The target is an ASCH domain-containing protein from Actinomadura, possibly a single domain of it. Its site combines loops with short stretches of strand and helix, and the binder is a helical miniprotein of 89 residues. All structures and binding effects are computed, not measured.

Target sequence: MGETLSRSPYIPALTIWQPWAGVIADGYKPVENRYWMTNHTGLLAIHAAANSGTRDDQEHAIALAARLAGLPRSIVQRSMEVRGAVVAVARLTGVCSKSLRMPYGRPLECDCGPWACSGQRHFRLANVRALPEPVPCKGAQKLWQLPDDVHEAILPTAREVLRG

Starting binder: GYSLEEIMFDFAIAFFELVDDAQDYSREEIREKLRELLENAVKKGAKLSEEEIEEFVDELLHAIAIGQGGDIIEEALDKVLEKMRKNNQ

The first trial changes binder Gly67 to Phe and Asp71 to Thr, and predicted binding worsens greatly. Gly67 grazes target Trp20, and Asp71 hydrogen-bonds to the backbone of target Ser118. The variant has no reliable pose, so crowding by the new ring is only a possibility.

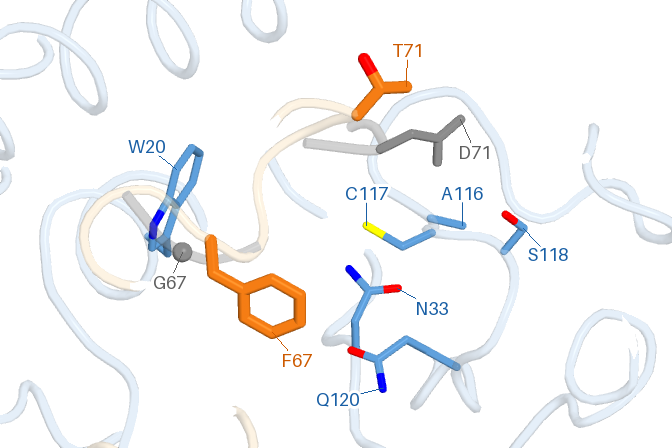
Gly67 to Phe and Asp71 to Thr near target Trp20 and Ser118, with old side chains gray, new ones orange and target residues blue. The close-ups each come from a single predicted structure, whose polar contacts are dashed; the discussion ignores those that don't recur across predictions.

Under Phe16 to Asp and Leu77 to Ser, predicted affinity goes down. Phe16 rests against target Tyr35, Gly119 and Gln120, and Leu77 against target Arg101. Small polar replacements may forfeit this packing, but the variant cannot be placed with confidence.

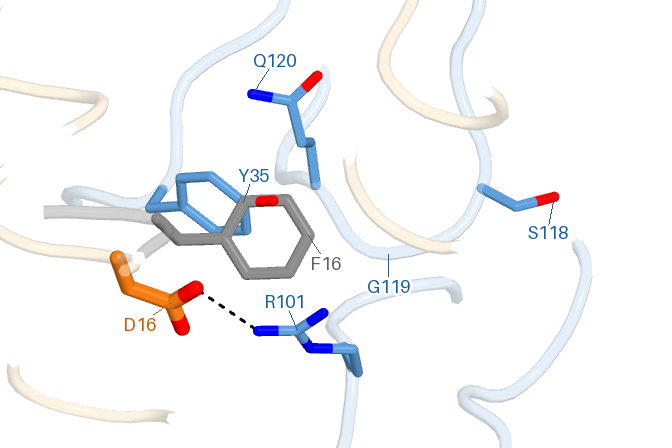
Phe16 to Asp, with target Tyr35, Gly119 and Gln120.

For Asp71 to Pro with Ile72 to Val, the calculation gives weaker binding. Proline cannot reproduce the aspartate's hydrogen bond to target Ser118, while Ile72 has no lasting target contact to lose. The new pose is too uncertain to confirm a cause.

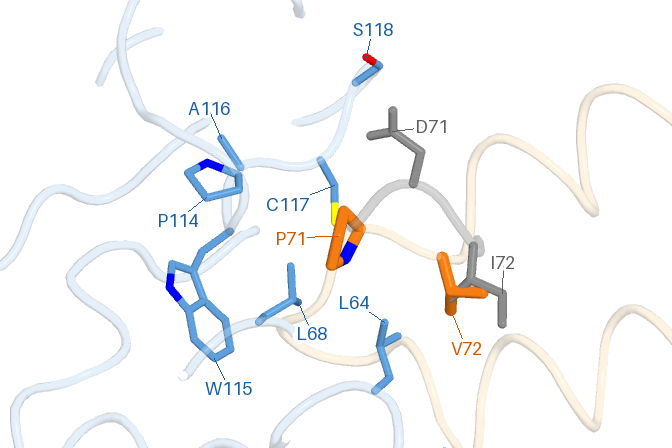
Asp71 to Pro and Ile72 to Val, overlaid on the earlier pose, near target Trp115 and Ser118.

In predicted binding, the Ile13 to Val, Glu74 to Asp variant is essentially unchanged. Valine still meets target Tyr35, and aspartate keeps both the salt bridge to target Arg101 and the contact with Ser118. The shorter side chains apparently suffice, but the starting binder remains the working design.

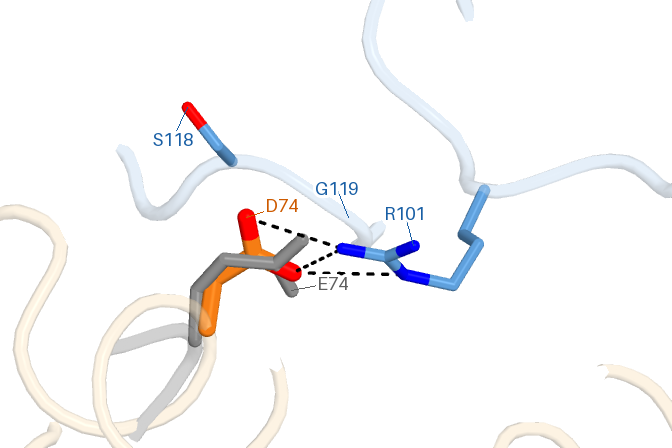
Glu74 to Asp, with target Arg101, Ser118 and Gly119.

The binder with Phe9 to Trp and Phe16 to Ile is a much stronger predicted hit. The larger ring at 9 keeps target Met102 and Pro103 and also reaches Arg101, while Ile16 retains target Tyr35 but gives up Gly119 and Gln120. Broader aromatic packing may help, although the two changes cannot be separated. Both enter the working design.

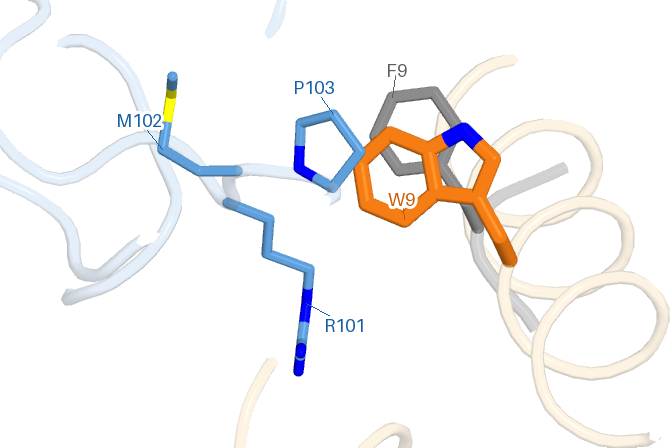
Phe9 to Trp, with target Arg101, Met102 and Pro103.

The computed outcome of Ile16 to Arg is an improvement, and the change is kept. Arginine still lies against target Tyr35, despite approaching the like-charged Arg101. The pose shifts: binder Trp9 leaves target Arg101 and Met102, binder Asp21 gains a salt bridge to target Lys142, and binder Asp20 bonds to the backbone of target Trp36. The benefit may come from this repositioning.

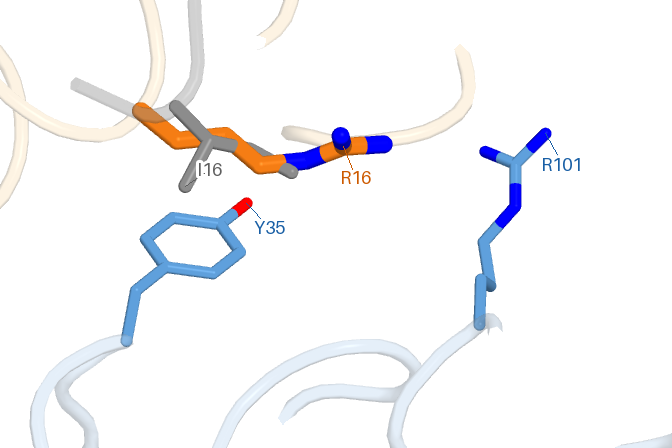
Ile16 to Arg, with target Tyr35 and Arg101.

When Ile66 becomes Leu and Gln68 becomes Val, modelled binding worsens sharply. Ile66 contacts target Asp57, His60 and Ala61, whereas leucine keeps only His60. Gln68 lies against target Trp20 and hydrogen-bonds to Lys29 and Asn33; valine, lacking the amide, merely brushes Asn33. Either loss could be responsible.

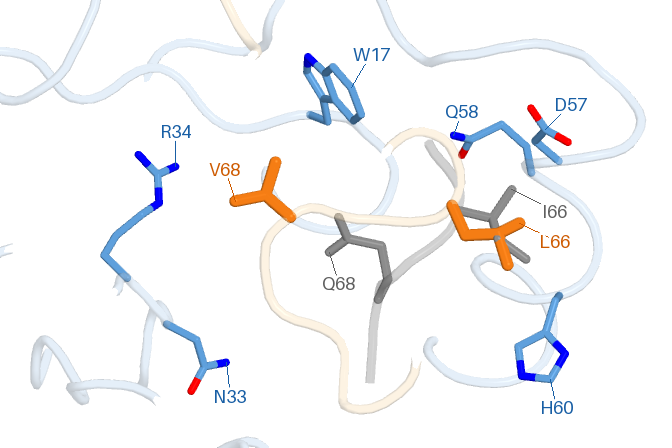
Ile66 to Leu and Gln68 to Val, with the old binder overlaid on the new pose, near target Asn33, Asp57 and His60.

Under Gln23 to Leu and Ala65 to Glu, expected affinity falls steeply. Leucine keeps target Thr15 and Trp17 but loses glutamine's hydrogen bond to the Trp17 backbone. Position 65 moves from target Thr54 and Asp57 to Gly53 and Thr54, perhaps because glutamate is repelled by the aspartate.

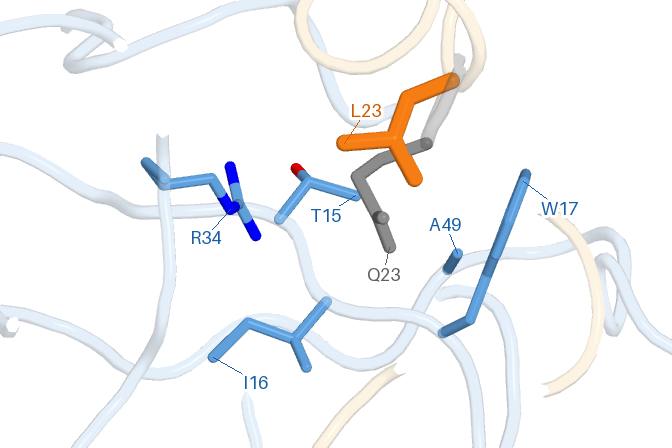
Gln23 to Leu, with target Thr15, Ile16 and Trp17.

Weaker binding is computed for Ile64 to Val with Gly69 to Ala. Position 64 keeps its contact with target Trp17. Gly69, in a loop, makes a main-chain hydrogen bond with target Trp115, which alanine trades for glancing contacts around that residue. The added methyl group may hinder the loop's close approach.

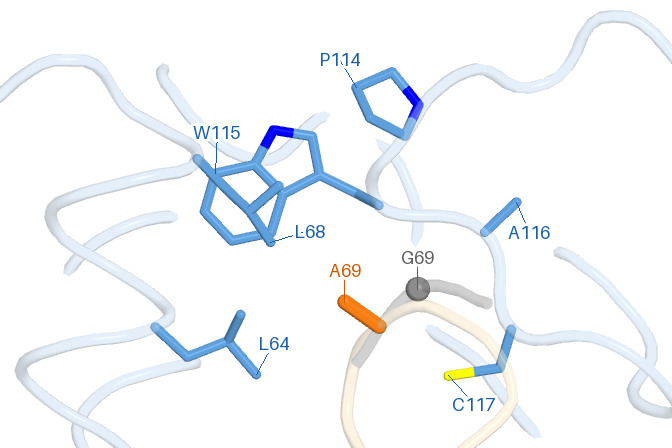
Gly69 to Ala, with target Leu64, Leu68, Trp115 and Cys117.

The Tyr25 to Asn variant is severely impaired in predicted binding. This loop position keeps its backbone bond to target Asn51 but loses the hydrogen bond to target Gln141, and binder Ala22 and Gln23 come away from target Trp17. The tyrosine may therefore help to position its neighbors.

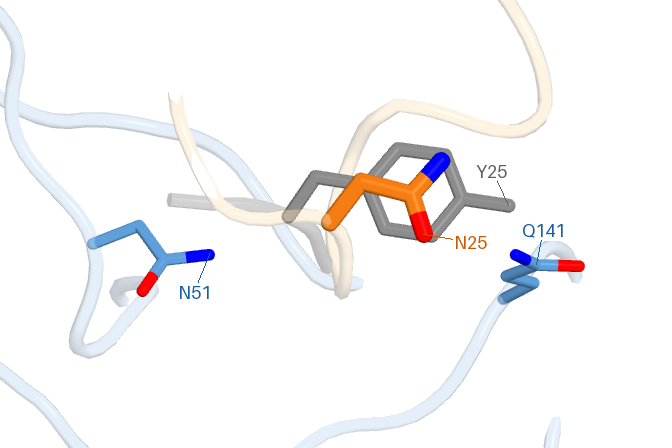
Tyr25 to Asn, with target Asn51 and Gln141.

The binder carrying Arg16 to Phe and Gln68 to Phe is predicted to be a far weaker hit than the working design. Phe16 keeps target Tyr35 and adds Gln120. Phe68 only skims target Trp20, Lys29 and Asn33 and cannot make glutamine's hydrogen bonds, which plausibly explains part of the decline.

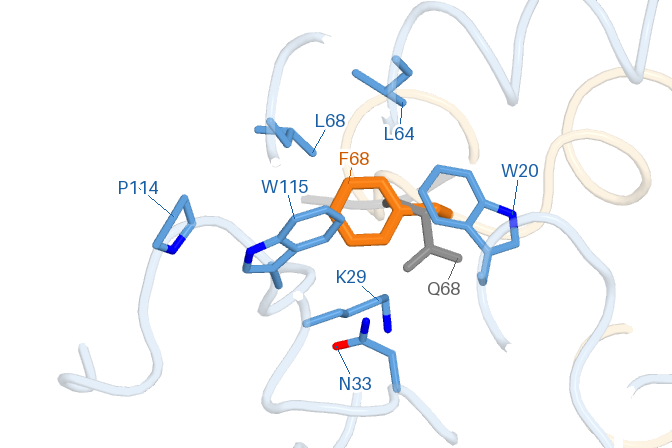
Gln68 to Phe, with target Trp20, Lys29 and Asn33.

The modelled outcome of Ile66 to Phe is a large loss. The ring keeps target His60 and Ala61 but not Asp57, and distant contacts disappear, including that of binder Trp9 with target Pro103. The bulkier side chain probably fits poorly against this target helix and unsettles the pose.

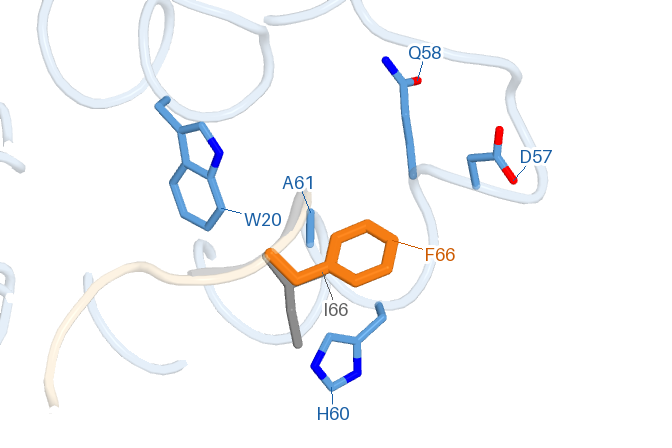
Ile66 to Phe, with target Asp57, His60 and Ala61.

With Arg16 to Asp and Asp20 to Gly, predicted binding deteriorates greatly. Arg16 lies against target Tyr35, and Asp20 hydrogen-bonds to the backbone of target Tyr35 and Trp36. Glycine removes that carboxylate and may loosen the binder's first helix, but no dependable pose is available to show it.

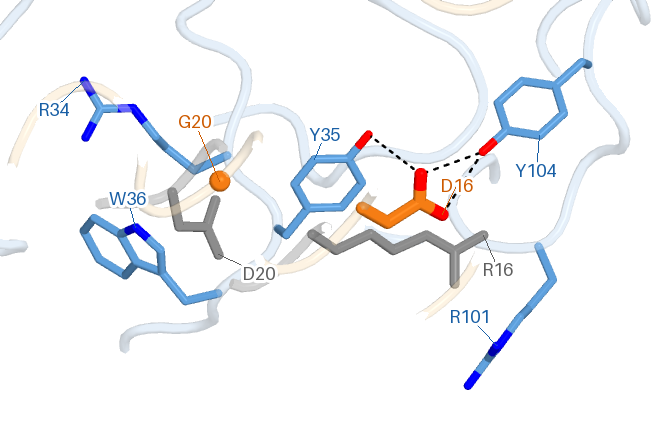
Arg16 to Asp and Asp20 to Gly, with target Tyr35, Trp36 and Arg101.

Under Gln23 to Tyr and Ala65 to Tyr, predicted affinity goes up, and both changes are adopted. Tyr23 gives up the bond to the target's Trp17 backbone but spreads over Thr15, Ile16, Trp17 and Arg34. Where alanine meets only target Thr54 and Asp57, Tyr65 covers Trp17, Asn51, Ser52, Gly53 and Asp57, and hydrogen-bonds to Asn51 and, through its backbone, Trp20. Together the rings seem to fill unused space around target Trp17.

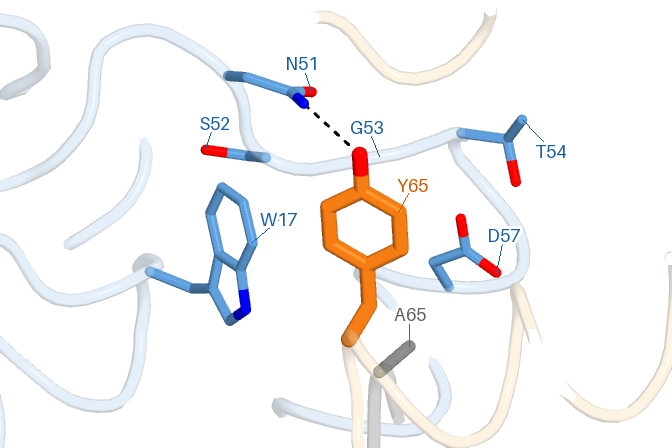
Ala65 to Tyr, with target Trp17, Asn51, Ser52, Gly53 and Asp57.

For Gln68 to Thr with Asp71 to Asn, the calculation gives much weaker binding. Threonine holds target Glu32 and Asn33 but loses glutamine's contacts with Trp20 and Lys29. Asn71 preserves the hydrogen bonds to target Ser118, so the shorter reach at 68 is the likelier cause, though the lost charge at 71 may matter.

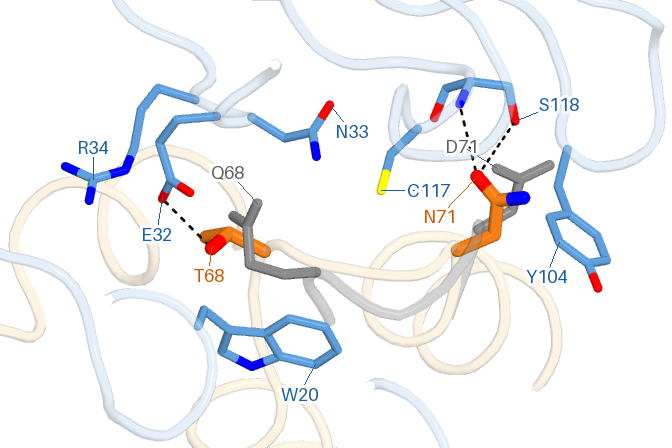
Gln68 to Thr and Asp71 to Asn, with target Trp20, Glu32, Asn33 and Ser118.

The best design carries Trp9, Arg16, Tyr23 and Tyr65. It is predicted to bind far better than the starting binder, with a confidently modelled interface.

Final binder: GYSLEEIMWDFAIAFRELVDDAYDYSREEIREKLRELLENAVKKGAKLSEEEIEEFVDELLHAIYIGQGGDIIEEALDKVLEKMRKNNQ

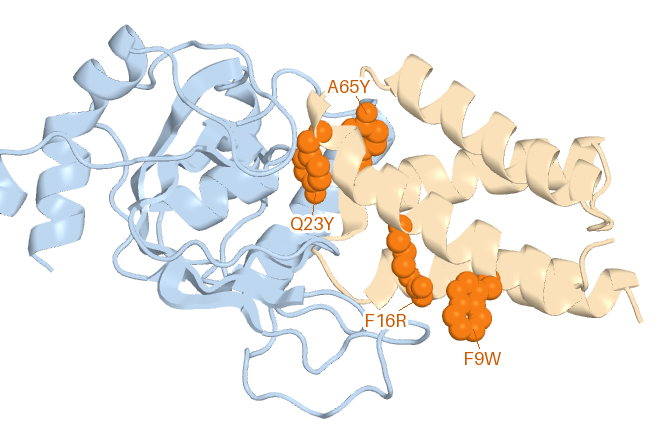
The final complex, with the target pale blue, the binder pale orange and the side chains that differ from the start as orange spheres.

For this target, the predictions favor binder aromatics at 23 and 65 around target Trp17, and at 9 against target Met102 and Pro103, although each arrives in a paired change. Beside target Tyr35, they prefer Arg to Ile at binder position 16. They also favor keeping the binder's Tyr25, the compact Ile66 against target His60 and Ala61, and glycines at 67 and 69. The main polar anchors are binder Asp20 on the target's Tyr35 and Trp36 backbone, Gln68 reaching target Lys29, Glu32 and Asn33, Asp71 on target Ser118, and either acid at 74 facing target Arg101.

The predictions disfavor Phe at 66 and Asn at 25. On the less direct evidence of paired changes, they also argue against Asp at 16, Glu at 65 near target Asp57, and shorter or nonpolar replacements for Gln68.